# Mutating a minibinder against a DUSAM domain-containing protein

The target was a DUSAM domain-containing protein from Archangiaceae, possibly just one domain of it.

Target sequence: MNEPHDWDKVLGLYARLERNEAIEPNADVHALCRRVARDVAISDDDAERALLTTQGTETLVREMRRRIFEGSRRLSRAFAESDRRKKSGDVAGAREVLEGVLAVEIVPLYRQHATTMLDYVDDPED

Starting binder sequence: MSKEEKVDDFVLGFPEHIRKAVRELVLAGDEDKLRERAIEMGVPEDDLDAVIALAKVPMWKLRKEQ

Backbone model:
């Protein structure tokens, strides 16, 4: 709990950009960006190209934040709707909602969460 | 991984108030009273359905692993 997760660090960098504060392009920031870029399905080539300049680094931070922000919102809405449909007896509809996430989501962690919930949508434990 | 770590990993990247609420619901372990507990915690009405649905998946996963 004393050290933030890599994703929290990137969100912190994004918050600095929104306050018009510079991000220092040091080795620690670059290593962080390389790790999180992989986490959100940005290719190593694209990440390395972005990191060549300060503006590229800022663009990369904004894109990584965007993928996390949009992915988490997409997932939370889908989980709520899928659960609502399951409770009303519409199991097929509950599955369709989660499959809709997988049709557009590229962030591996969020795809894994949608797949996990799909495994439980047919679970009679409701 | 500990139960807390599994929950924290599951909600990675979500807004802080949602992560906190889901963590508390999962750790309390009372599946029958998820909505009641979320309301008591002050989860905004617009977020209740999402928080409850997000909490269920870690609960199911943790039970299945036993």
């Amino acid at each position: 709990m004393n050290e933030p997760h890599d994703w929290d660090k990137v969100l912190g960098l994004y918050a600095r950009l929104e306050r018009n504060e510079a991000i220092e392009p040091n080795a620690d920031v670059h290593a962080l960006c390389r790790r999180v870029a992989r986490d959100v399905a940005i290719s190593d080539d694209d990440a390395e190209r972005a990191l060549l300049t300060t503006q590229g680094t800022e663009t990369l931070v904004r894109e990584m934040r965007r993928r996390i922000f949009e992915g988490s919102r997409r997932l939370s809405r889908a989980f709520a709707e899928s659960d609502r449909r399951k409770k009303s007896g519409d199991v097929a509809g509950a599955r369709e909602v989660l499959e809709g996430v997988l049709a557009v989501e590229i962030v591996p962690l969020y795809r894994q969460h949608a797949t996990t919930m799909l495994d439980y949508v047919d679970d009679p434990e409701d | 991984m500990s139960k807390e770590e599994k929950v924290d990993d599951f909600v990675l990247g979500f807004p802080e108030h949602i992560r906190k609420a889901v963590r508390e619901l999962v750790l309390a372990g009372d599946e029958d009273k998820l909505r009641e507990r979320a309301i008591e915690m002050g989860v905004p009405e617009d977020d209740l359905d999402a928080v409850i649905a997000l909490a269920k998946v870690p609960m199911w996963k943790l039970r299945k692993e036993q």

Every structure and binding outcome here was computed, and nothing was measured.

## A53M and K64W

The binder mutations A53M and K64W were predicted to weaken binding greatly. In helix 4, methionine lay against target F79 as alanine had, gaining no new partner. Tryptophan gave up the lysine's contact with target Y120 and only grazed target D123, while binder L12 lost its backbone hydrogen bond to target Y110. Either mutation could have been responsible, and the starting design remained the parent.

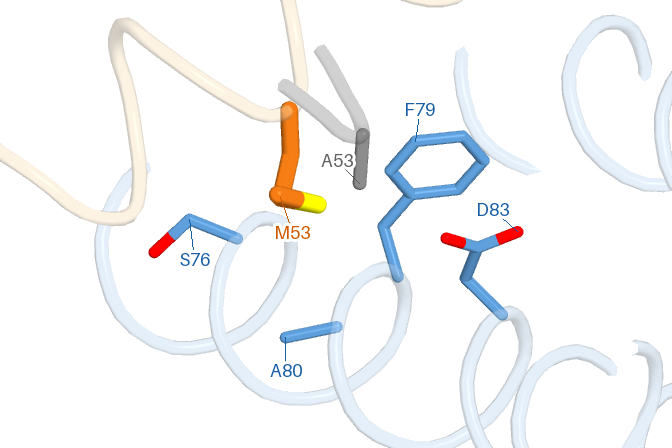
A53M beside target S76, F79, A80 and D83, with the old side chain gray, the new one orange and target residues blue. The close-ups each come from a single predicted structure, whose polar contacts are dashed; some don't hold up in repeat predictions, and the text doesn't count them.

## L12S and L54Y

Predicted affinity was much lower with L12S and L54Y. The binder's loop leucine had nestled against target H5, W7 and L109, whereas serine made only a backbone hydrogen bond to target H113. In helix 4, tyrosine preserved the contact with target F79. The lost nonpolar packing in the loop was a plausible cause, although the tyrosine may have contributed.

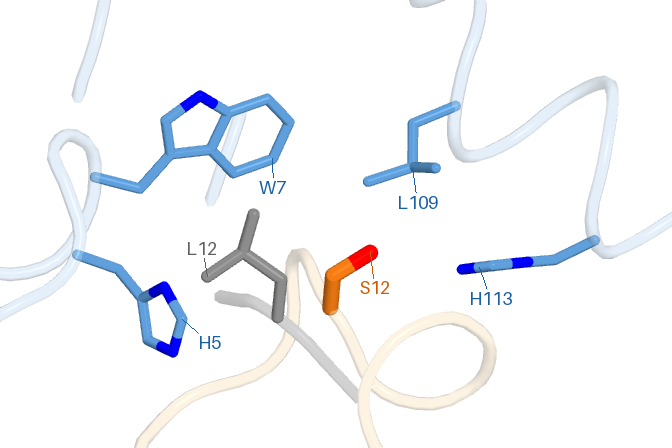
L12S with target H5, W7, L109 and H113.

## L12V and G13V

The L12V and G13V mutant was predicted to bind more weakly. The shorter V12 reached only target H5. Next to it, V13 took over the contacts with target W7 and L109 and the backbone hydrogen bond to target Y110. Sharing the leucine's role between two valines apparently did not compensate, and binder F10 and L54 both lost their packing against target F79.

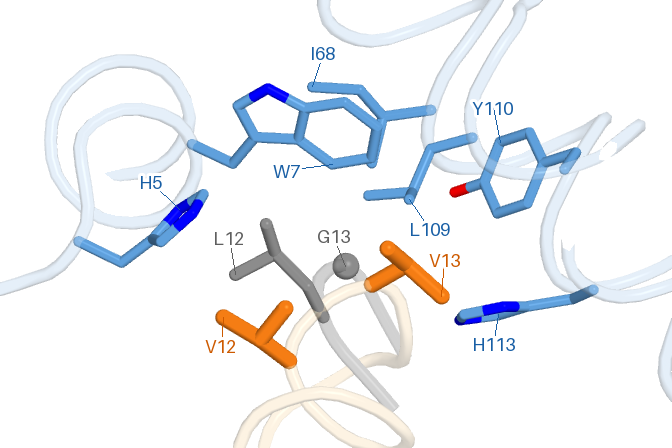
L12V and G13V with target H5, W7, I68, L109, Y110 and H113.

## F14I and K64R

Together, F14I and K64R lowered predicted affinity. The loop phenylalanine had spread across target S72, L75 and S76, but isoleucine merely brushed S72, suggesting that it lacked the reach to cover this helical surface. In helix 4, arginine exchanged the contact with target Y120 for a salt bridge to target D123.

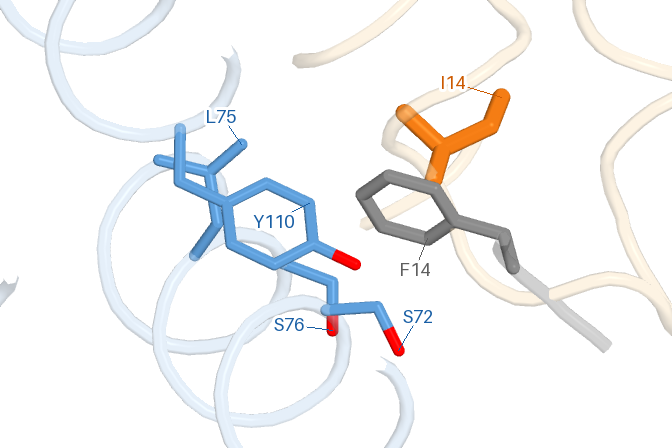
F14I beside target S72, L75, S76 and Y110.

## D9I and G13S

D9I with G13S was predicted to weaken binding sharply. Position 9, in helix 1, stayed at the fringe of target L109 and H113. Serine pressed more closely against target W7 and Y110 than glycine had, but binder L12 lost its hydrogen bond to target Y110, and binder F10 came away from target F79. A side chain at position 13 may have disturbed the loop, though its effect was not separated from that of D9I.

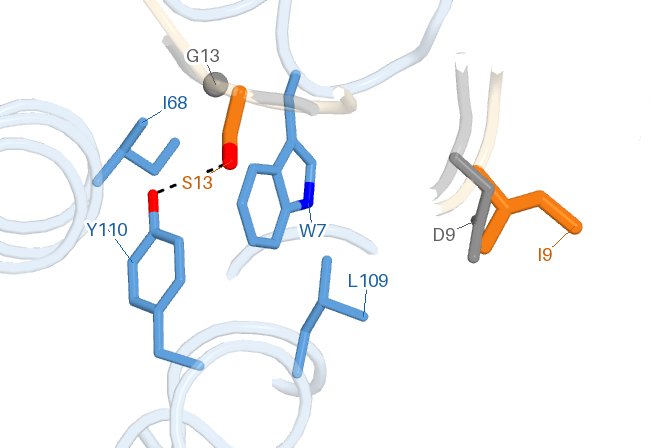
G13S and D9I with target W7, I68, L109 and Y110.

## F14L and V57L

The mutant carrying F14L and V57L was predicted to bind far more weakly. In the parent, F14 covered target S72, L75 and S76, while V57 in helix 4 sat among target F79, T116 and M117. The mutant could not be placed reliably on the target, so its contacts were unknown. Both positions stayed hydrophobic, which suggested that shape mattered at one or both.

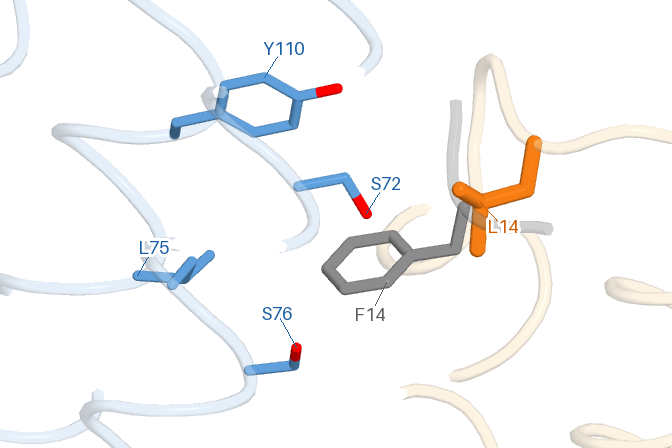
F14L with target S72, L75, S76 and Y110.

## D49Q and K64E

Predicted affinity fell with D49Q and K64E, both in helix 4. Glutamine replaced a salt bridge to target R84 with a contact to target A80 and a hydrogen bond to target D83. E64 formed a hydrogen bond to target Y120, and binder R63 lost its salt bridge to target E125. Reversing a positive charge near the target's acidic tail may have been unfavorable.

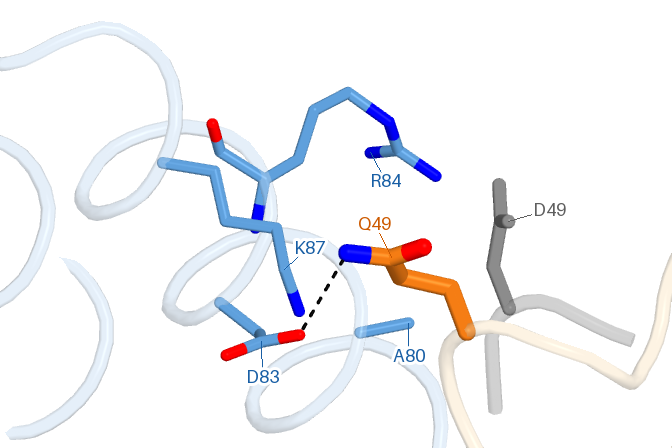
D49Q beside target A80, D83, R84 and K87.

## D49E and A53I

D49E and A53I left predicted affinity about the same, and the parent was kept. Glutamate found no lasting partner in place of target R84. Isoleucine retained target F79 and also reached target D83 and M117, so gains and losses may have balanced. Position 53 evidently had room for some side chains larger than alanine.

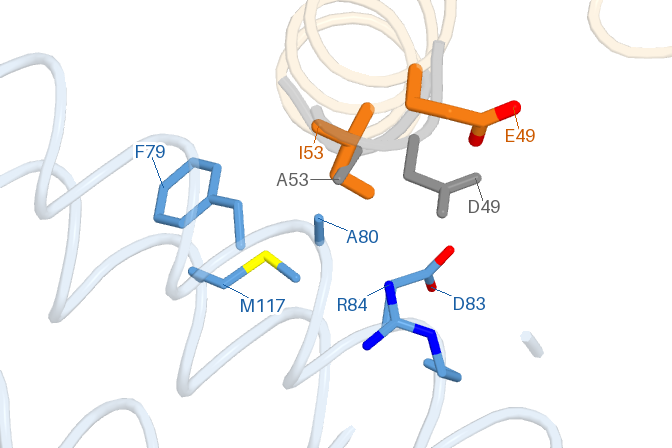
A53I and D49E with target F79, A80, D83, R84 and M117.

## A53G and K56G

A53G and K56G were predicted to weaken binding substantially. Position 53 kept only a faint contact with target F79, and position 56 lost both its packing and its salt bridge with target D83. Glycine also favors a flexible backbone, so two of them may have destabilized helix 4.

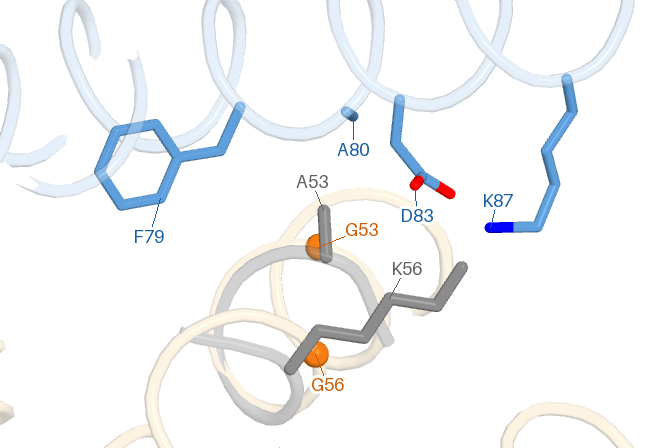
K56G and A53G with target F79, A80, D83 and K87.

## F10Y and R19M

With F10Y and R19M, predicted affinity was far lower. F10 in helix 1 had rested against target F79 and H113, and R19 in helix 2 had formed a salt bridge with target D8. The mutant's placement was too uncertain to assign contacts. Methionine cannot form that bridge, and tyrosine's hydroxyl may have been awkward to bury, but neither effect was isolated.

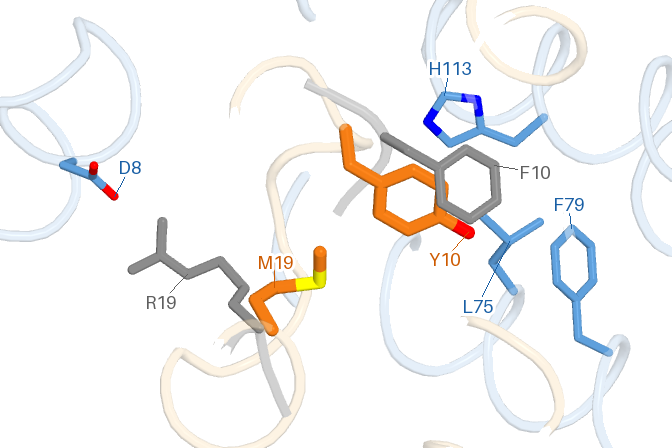
F10Y and R19M laid onto the parent's pose, with target D8, L75, F79 and H113.

## F10Y and A53H

Paired with A53H, F10Y was predicted to weaken binding. Tyrosine stayed against target H113 but lost the backbone hydrogen bond to it, and met target M117 in place of F79. Histidine touched target F79, A80 and D83, while binder V57 lost target M117. The more polar rings may have fitted this largely hydrophobic patch less well.

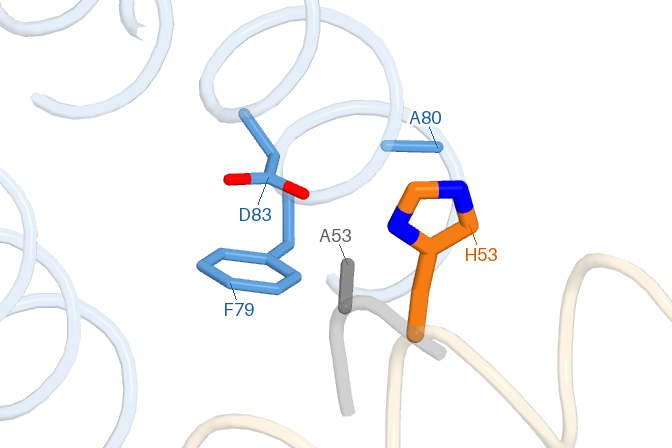
A53H beside target F79, A80 and D83.

## D9E and M41L

The D9E and M41L mutant was predicted to bind much more tightly and became the parent. Glutamate, like aspartate, only skimmed target L109 and H113, and position 41 in helix 3 made no stable target contact before or after. Elsewhere, binder A53 gained target D83, binder K56 gained target Y120, and binder W60 formed a hydrogen bond to target D123, although that bond had also appeared in mutants with lower predicted affinity. The mutated residues' contacts did not explain the gain; an effect on the binder's own fold was one possibility.

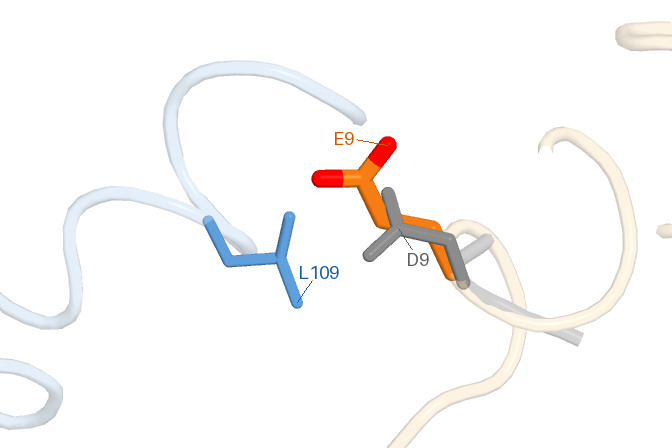
D9E beside target L109.

## F10V and V57A

F10V and V57A caused a large drop in predicted affinity from the new parent. V10 held target H113 but lost target F79, and A57 gave up the valine's contacts with target F79, T116, M117 and Y120. The binder shifted, bringing its P58 against target M117 and Y120 and its M59 against target F79. Shrinking both side chains probably removed support for the original arrangement.

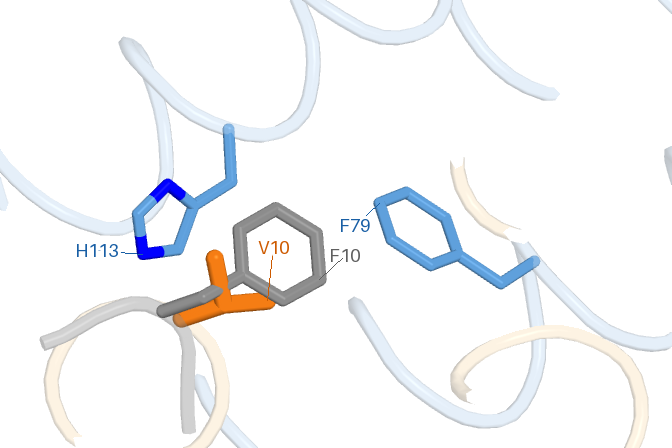
F10V with target F79 and H113.

## E31L and L48I

E31L and L48I were predicted to strengthen binding, and both were carried forward alongside D9E and M41L. Neither position 31, in a loop, nor position 48, in helix 4, had a persistent target contact before or after. The interface offered no explanation: binder F14 lost target S76, binder D49 lost its salt bridge to target R84, and binder R35 approached the like charge of target K87.

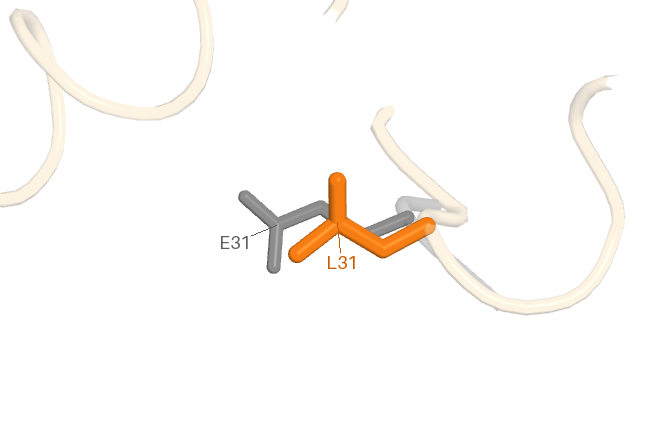
E31L, with no target residue near enough to be drawn.

## E9D and F10L

Predicted affinity was lower with E9D and F10L. Leucine kept the side-chain contact with target H113 but lost target F79, and the backbone hydrogen bond to H113 passed to the restored binder D9. As with tyrosine and valine in the reliably placed mutants, replacing F10 cost its contact with target F79. That was a plausible cause, though the reversion at position 9 may also have mattered.

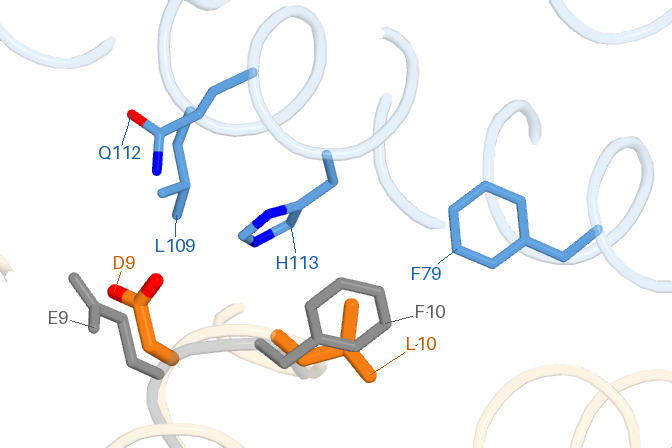
F10L and E9D with target F79, L109, Q112 and H113.

## L12I and R19K

The L12I and R19K mutant was predicted to bind about as tightly as the parent and was not carried forward. Isoleucine kept target H5 and W7 but lost target L109 and the backbone hydrogen bond to target Y110, while binder G13 gained one to target S72. Lysine preserved the salt bridge to target D8. Retaining hydrophobic bulk and positive charge at these positions appeared to be enough.

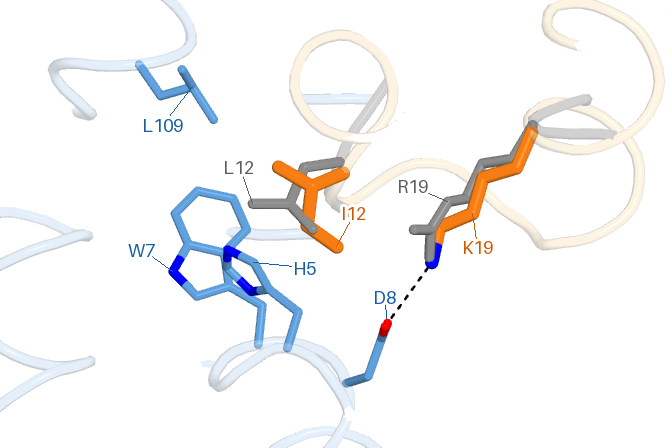
L12I and R19K with target H5, W7, D8 and L109.

## The final design

The best design carried D9E, E31L, M41L and L48I. It had a confidently modelled interface and was predicted to bind much more tightly than the starting design.

Final binder sequence: MSKEEKVDEFVLGFPEHIRKAVRELVLAGDLDKLRERAIELGVPEDDIDAVIALAKVPMWKLRKEQ

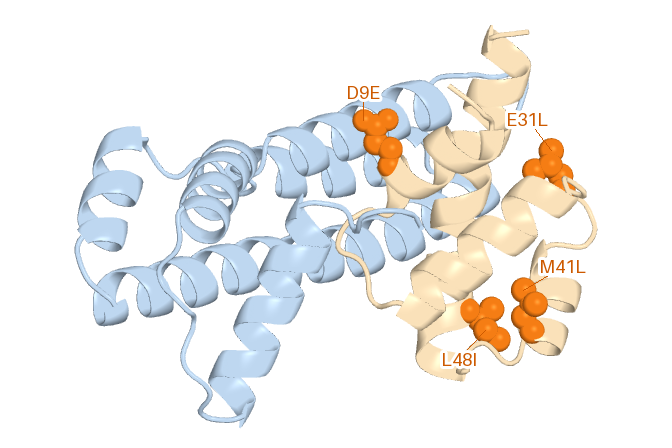
The final complex, with the target pale blue, the binder pale orange and the side chains changed by D9E, E31L, M41L and L48I as orange spheres.

## What the predictions favored for this target

Because mutations always came in pairs, preferences at single positions remained inferences. The predictions favored hydrophobic cover for target F79, supplied by binder F10, A53, L54 and V57. Phenylalanine at position 10 also reached target H113, and valine at 57 reached target T116, M117 and Y120. Position 53 accepted alanine or isoleucine. In the binder's loop, the favored pattern was leucine or isoleucine at 12 against target H5 and W7, glycine at 13, and phenylalanine at 14 against target S72 and L75.

Around this core, the favored designs met the target's acidic residues with positive charges. Binder position 19, as arginine or lysine, paired with target D8. In the final design, binder K56, R63 and K64 paired with target D83, D126 and D123, respectively, and binder W60 lay along target D119, Y120 and D123. The salt bridge from binder D49 appeared dispensable.

The predictions argued against replacing binder F10 or F14, resizing V57, shrinking L12, adding a side chain at G13, removing the positive charges or putting glycines in helix 4. Both gains in predicted affinity came from keeping the interface side chains and changing positions with little or no target contact.